The target is a sensor histidine kinase from Alphaproteobacteria, possibly just one domain of the protein. Its site is a largely helical surface with a few loop residues at the edges, and the binder is a 68-residue miniprotein of two helices joined by a loop. All structures and binding outcomes here are computational predictions, not measurements.

Target sequence: MQDVTDRREAQARQELLTHELEHRIKNILAMVAAIASQTLRNTDIATASATFNERLRALANAHDVLNKTRWTSASIREVVDNTIATFPLEQISISGPALPINPKMALTLALAVNELATNALKYGALSAPEGKVVIEWSLQPSAEASGEKRLLWRWRESGGPPVTPPSRRGFGRFLIERVFGTDFGGSVRIDFHPDGVECVLNAPAPQLPTALY

Starting binder sequence: SEREELKRQLEEAAEQVEENIEYIEKIQEEAERDPSLGFTPPTLLILDHQRAVFETLFGEIMEFIDAL

Each mutant is compared with the parent sequence, the best design up to that point. Mutated positions belong to the binder, and the residues they contact belong to the target.

## Mutant 1

In the first helix, the mutations are leucine 6 to tyrosine and glutamine 9 to glutamate. Both original residues lie against target Ile35; the leucine also touches Leu40, and the glutamine hydrogen-bonds to Gln38.

Predicted binding is essentially unchanged, so the parent stays. The new residues keep these contacts, and the tyrosine adds Gln38 and a hydrogen bond to the Ala36 backbone, to no evident benefit.

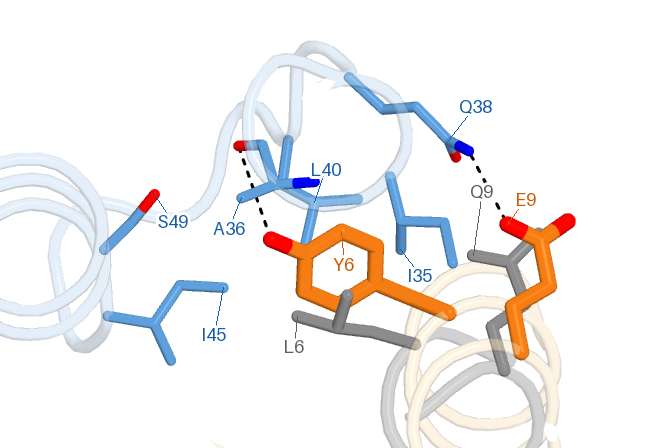
Leucine 6 to tyrosine and glutamine 9 to glutamate near target Ile35, Gln38 and Leu40, with old side chains gray, new ones orange and target residues blue. These views use one predicted model apiece and draw its polar contacts as dashes; only those that persist from model to model count as bonds in the text.

## Mutant 2

This mutant combines valine 17 to tryptophan, proline 42 to tyrosine and isoleucine 61 to proline. The valine grazes target Ile28, the original proline meets Leu212, and the isoleucine rests on Val32 and Phe52.

The predicted effect is strongly negative, and the binder cannot be placed reliably. A proline late in the second helix may disrupt it, though either new aromatic ring could also clash.

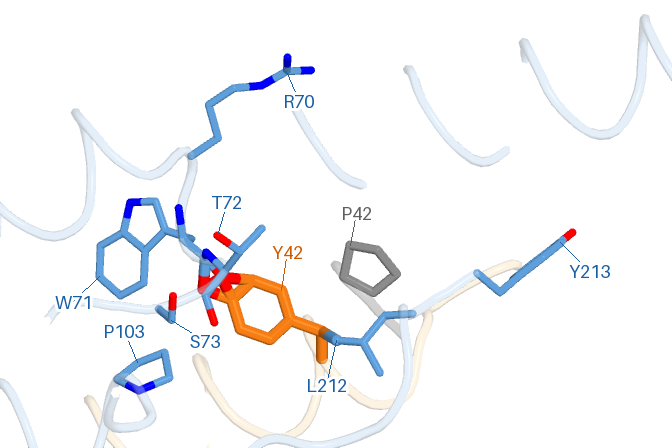
Proline 42 to tyrosine near target Trp71, Pro103 and Leu212.

## Mutant 3

Glutamine 9 to glutamate returns, with glutamate 60 to leucine and phenylalanine 64 to leucine. In the second helix, binder Glu60 lies against target Phe52, Arg55 and Phe171, and Phe64 against Ala48, Ser49 and Phe52.

Predicted binding is improved, and this becomes the parent sequence. Binder Leu60 keeps the same neighbors, Leu64 gives up Ser49, and Glu9 loses the Gln38 hydrogen bond. Leucine plausibly suits the two target phenylalanines better than a charged group does, but the three mutations share the credit.

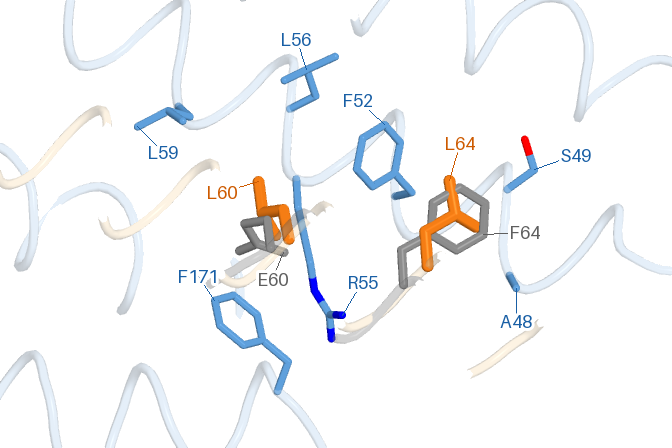
Glutamate 60 to leucine and phenylalanine 64 to leucine beside target Ala48, Phe52, Arg55 and Phe171.

## Mutant 4

The mutations are glutamate 9 to valine and histidine 49 to isoleucine. The glutamate touches target Ile35. The histidine sits among Leu66, Trp71 and Leu107, hydrogen-bonding to His63 and the Pro103 backbone.

Computed binding goes down sharply. The valine still meets Ile35, but the isoleucine retains only Trp71 and Pro103. Its inability to replace the histidine's hydrogen bonds is a likely cause.

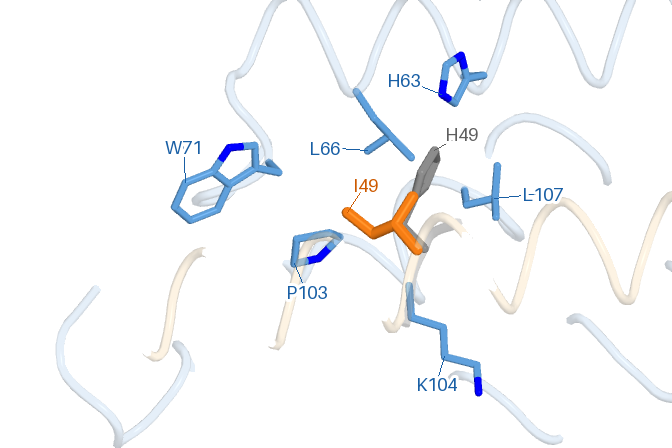
Histidine 49 to isoleucine among target His63, Leu66, Trp71 and Pro103.

## Mutant 5

The second helix receives threonine 43 to asparagine, leucine 45 to glutamate and threonine 56 to isoleucine. Binder Thr43 hydrogen-bonds to target Gln14, Leu45 touches Pro209 and Leu212, and Thr56 touches Leu59 and Leu111.

The predicted effect is neutral, leaving the parent in place. The isoleucine additionally reaches Leu107, while the asparagine loses the hydrogen bond and the glutamate makes only glancing contact. Gains and losses may cancel.

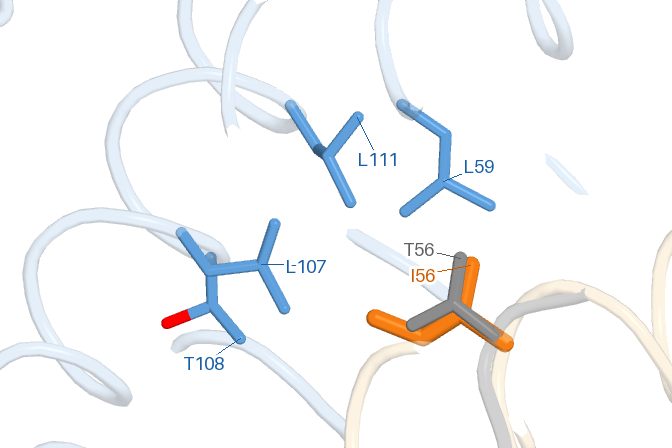
Threonine 56 to isoleucine beside target Leu59, Leu107 and Leu111.

## Mutant 6

Here the mutations are leucine 6 to tryptophan, glutamine 50 to methionine and leucine 57 to alanine. Binder Leu6 touches target Thr39, Gln50 lies on Leu21 and Ile25 and hydrogen-bonds to the Thr18 backbone, and Leu57 meets Ile28, Leu29 and Val32.

Predicted binding is greatly reduced, with no dependable model of the complex. Methionine cannot reproduce that hydrogen bond and alanine probably leaves a cavity, but the individual effects are unknown.

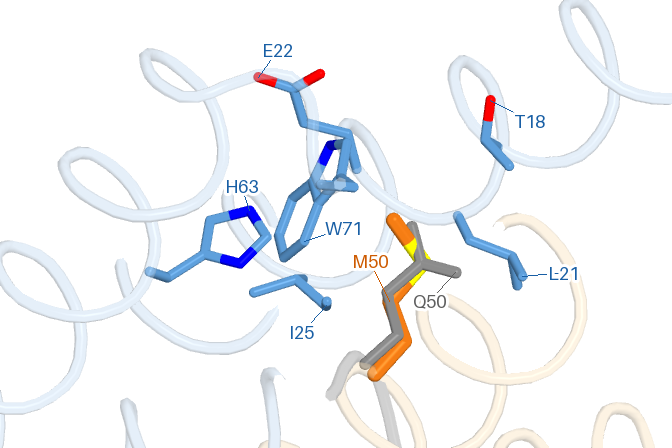
Glutamine 50 to methionine near target Thr18, Leu21 and Ile25.

## Mutant 7

Isoleucine 46 to lysine is paired with leucine 60 to aspartate. The isoleucine contacts target Thr18 and Trp71; the leucine contacts Phe52, Arg55 and Phe171.

The predicted effect is negative. The lysine keeps both neighbors, the aspartate loses Arg55, and binder His49 loses Pro103. Both mutations put charge against aromatic rings, which is probably unfavorable.

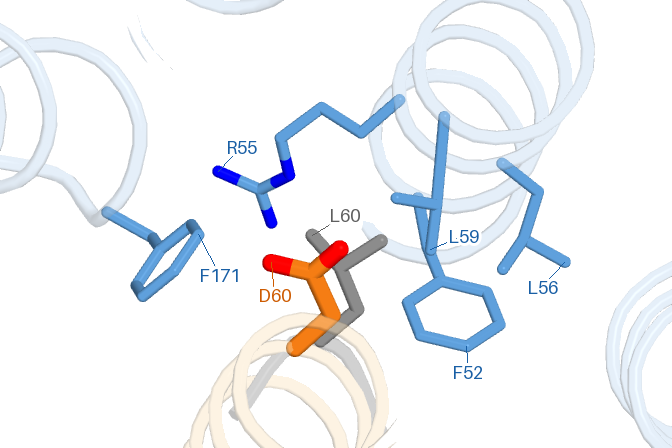
Leucine 60 to aspartate near target Phe52, Arg55 and Phe171.

## Mutant 8

This mutant has leucine 6 to asparagine, phenylalanine 39 to glutamine and isoleucine 61 to leucine. Binder Leu6 touches target Thr39, Phe39 in the loop covers Gln14 and Leu17, and Ile61 meets Val32 and Phe52.

Computed binding goes down by a large margin. The new leucine preserves its contacts, but both new amides only brush the target. Lost nonpolar packing may be responsible.

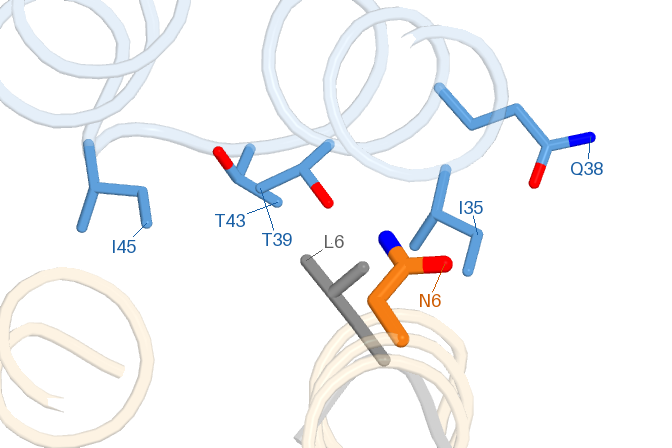
Leucine 6 to asparagine near target Ile35, Gln38 and Thr39.

## Mutant 9

The mutations are tyrosine 23 to asparagine, isoleucine 24 to phenylalanine and glutamate 63 to glutamine. The tyrosine spans target Leu17, Leu21 and Arg24, the isoleucine touches Leu21, and the glutamate touches Phe171.

Predicted binding is reduced. Positions 24 and 63 keep their partners, whereas the asparagine hardly reaches Leu21 and Arg24. It is probably too small to replace the ring.

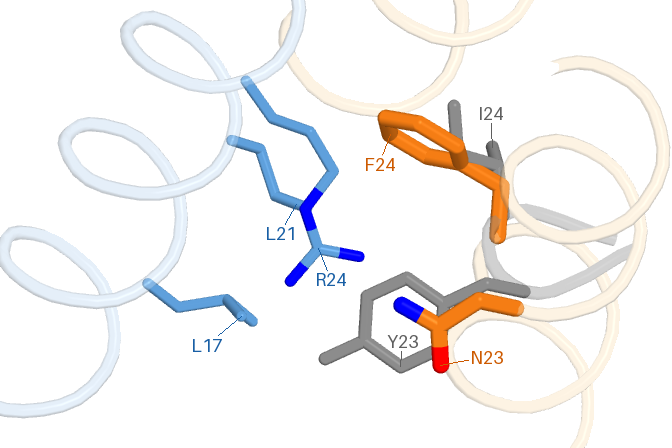
Tyrosine 23 to asparagine and isoleucine 24 to phenylalanine beside target Leu17, Leu21 and Arg24.

## Mutant 10

Glutamate 2 to aspartate, alanine 13 to histidine and glutamate 63 to phenylalanine come together. Binder Glu2 skims target Asn42, Ala13 skims Met31, Val32 and Ile35, and Glu63 lies on Phe171.

The predicted effect is strongly negative. The aspartate has no stable partner, the phenylalanine stays on Phe171, and the histidine presses on Met31 and Val32. Binder Tyr23, Ile61 and Leu64 all lose contacts, suggesting that added bulk displaces the helices.

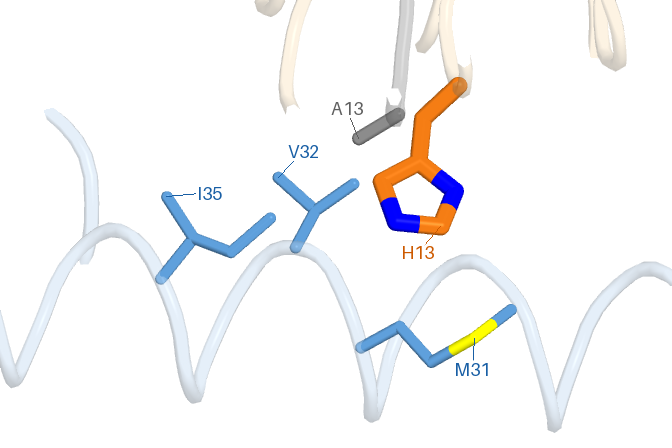
Alanine 13 to histidine facing target Met31, Val32 and Ile35.

## Mutant 11

Threonine 56 to isoleucine reappears, with alanine 67 to glutamine. The threonine touches target Leu59 and Leu111, and the alanine just reaches Ala48.

Computed binding goes up, making this the parent sequence. The isoleucine adds Leu107, as in mutant 5, and the glutamine settles against Ala48. A nonpolar side chain seems well matched to the leucine cluster, although neither mutation is tested alone.

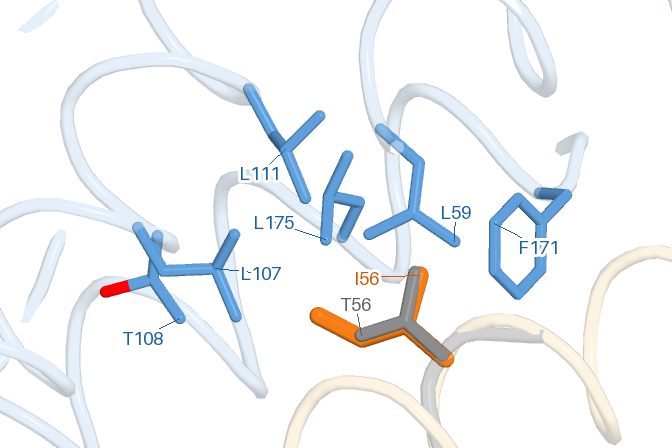
Threonine 56 to isoleucine among target Leu59, Leu107 and Leu111.

## Mutant 12

The second helix takes isoleucine 46 to glutamine, glycine 59 to proline and leucine 64 to tyrosine. The isoleucine meets target Thr18 and Trp71, the glycine grazes Phe171, and the leucine touches Ala48 and Phe52.

Predicted binding is reduced. The glutamine keeps its neighbors, the proline contacts Phe171, and the tyrosine adds a hydrogen bond to Ser49. However, binder His49 loses its hydrogen bond to Pro103, and Val53 loses Leu107, perhaps because proline distorts the helix.

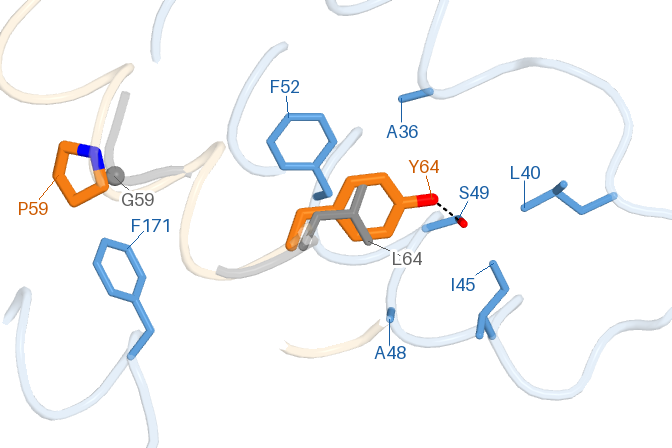
Leucine 64 to tyrosine and glycine 59 to proline near target Ala48, Ser49, Phe52 and Phe171.

## Mutant 13

Phenylalanine 39 to asparagine accompanies isoleucine 61 to methionine. The phenylalanine covers target Gln14 and Leu17, and the isoleucine contacts Val32 and Phe52.

Computed binding goes down. The methionine keeps both partners, but the asparagine makes little contact, and binder Gly38 and Thr40 lose their backbone hydrogen bonds to Gln14. The ring may help hold the loop against the target.

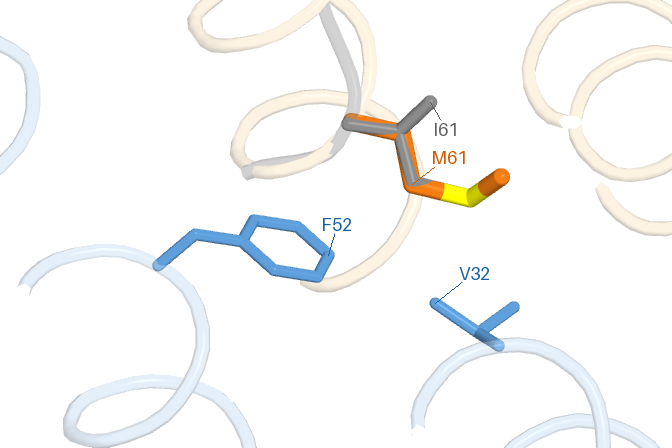
Isoleucine 61 to methionine beside target Val32 and Phe52.

## Mutant 14

The first helix receives glutamate 9 to alanine and valine 17 to arginine. The glutamate rests on target Ile35, and the valine lightly touches Ile28.

Predicted binding is much reduced. The alanine keeps Ile35 and the arginine lies against Ile28, while binder Gln16 loses Met31 and Val53 loses Leu107. As with tryptophan in mutant 2, position 17 may lack room for a large side chain.

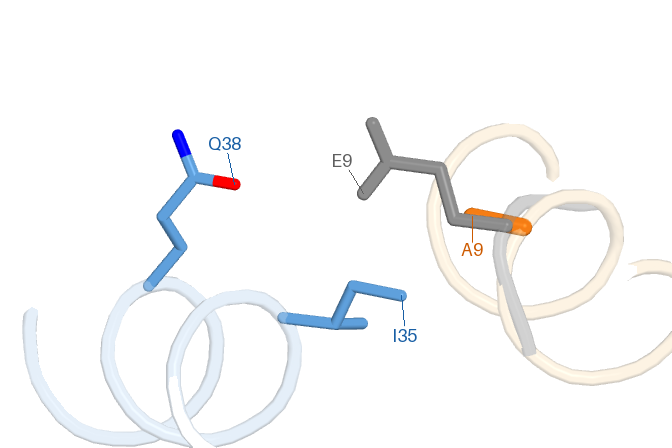
Glutamate 9 to alanine beside target Ile35 and Gln38.

## Mutant 15

Isoleucine 46 to leucine is combined with leucine 60 to valine. The original residues touch target Thr18 and Trp71, and Phe52, Arg55 and Phe171, respectively.

The predicted effect is strongly negative. Both replacements keep their partners, though binder Tyr23 loses Leu17 and Ile61 loses Phe52. The contacts do not clearly explain so large a drop; side-chain shape may matter as well as hydrophobicity.

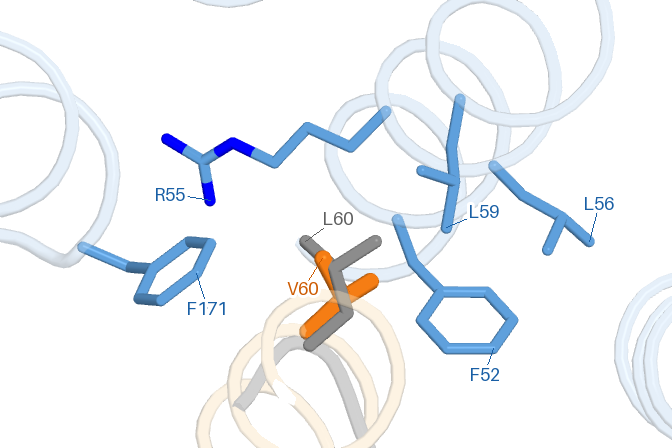
Leucine 60 to valine beside target Phe52, Arg55 and Phe171.

## What the predictions favor

The best design is mutant 11, which carries glutamine 9 to glutamate, threonine 56 to isoleucine, glutamate 60 to leucine, phenylalanine 64 to leucine and alanine 67 to glutamine. Its predicted binding is much improved over the start, and its interface is modelled with confidence.

Final binder sequence: SEREELKRELEEAAEQVEENIEYIEKIQEEAERDPSLGFTPPTLLILDHQRAVFEILFGLIMELIDQL

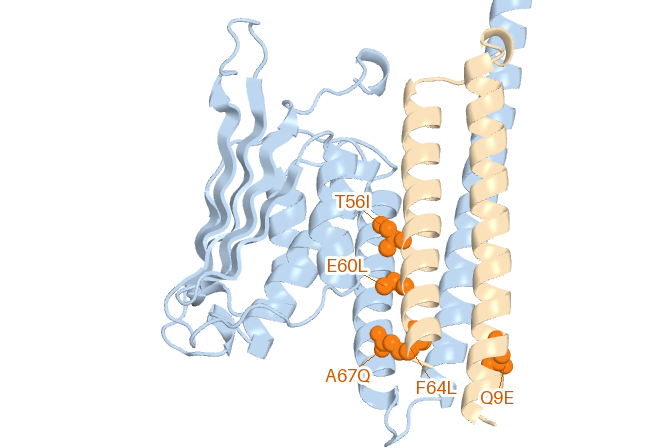
The final complex, with the target pale blue, the binder pale orange and side chains that differ from the start as orange spheres.

The predictions favor a nonpolar face along the binder's second helix: Ile56 in the cluster of target Leu59, Leu107 and Leu111, with Leu57 on Leu29 and Leu60, Ile61 and Leu64 around Phe52. Nearer the loop, they favor Ile46 against target Trp71, and hydrogen bonds from His49 to His63 and Pro103 and from Gln50 to Thr18. Aromatic rings at binder positions 23 and 39 cover target Leu17, while the loop backbone holds Gln14.

Because the mutations come in groups, advice on single positions is inference. The predictions argue against proline late in the second helix, bulk at positions 13 and 17, charge or a shorter side chain at position 60, and small polar replacements for the rings at 23 and 39.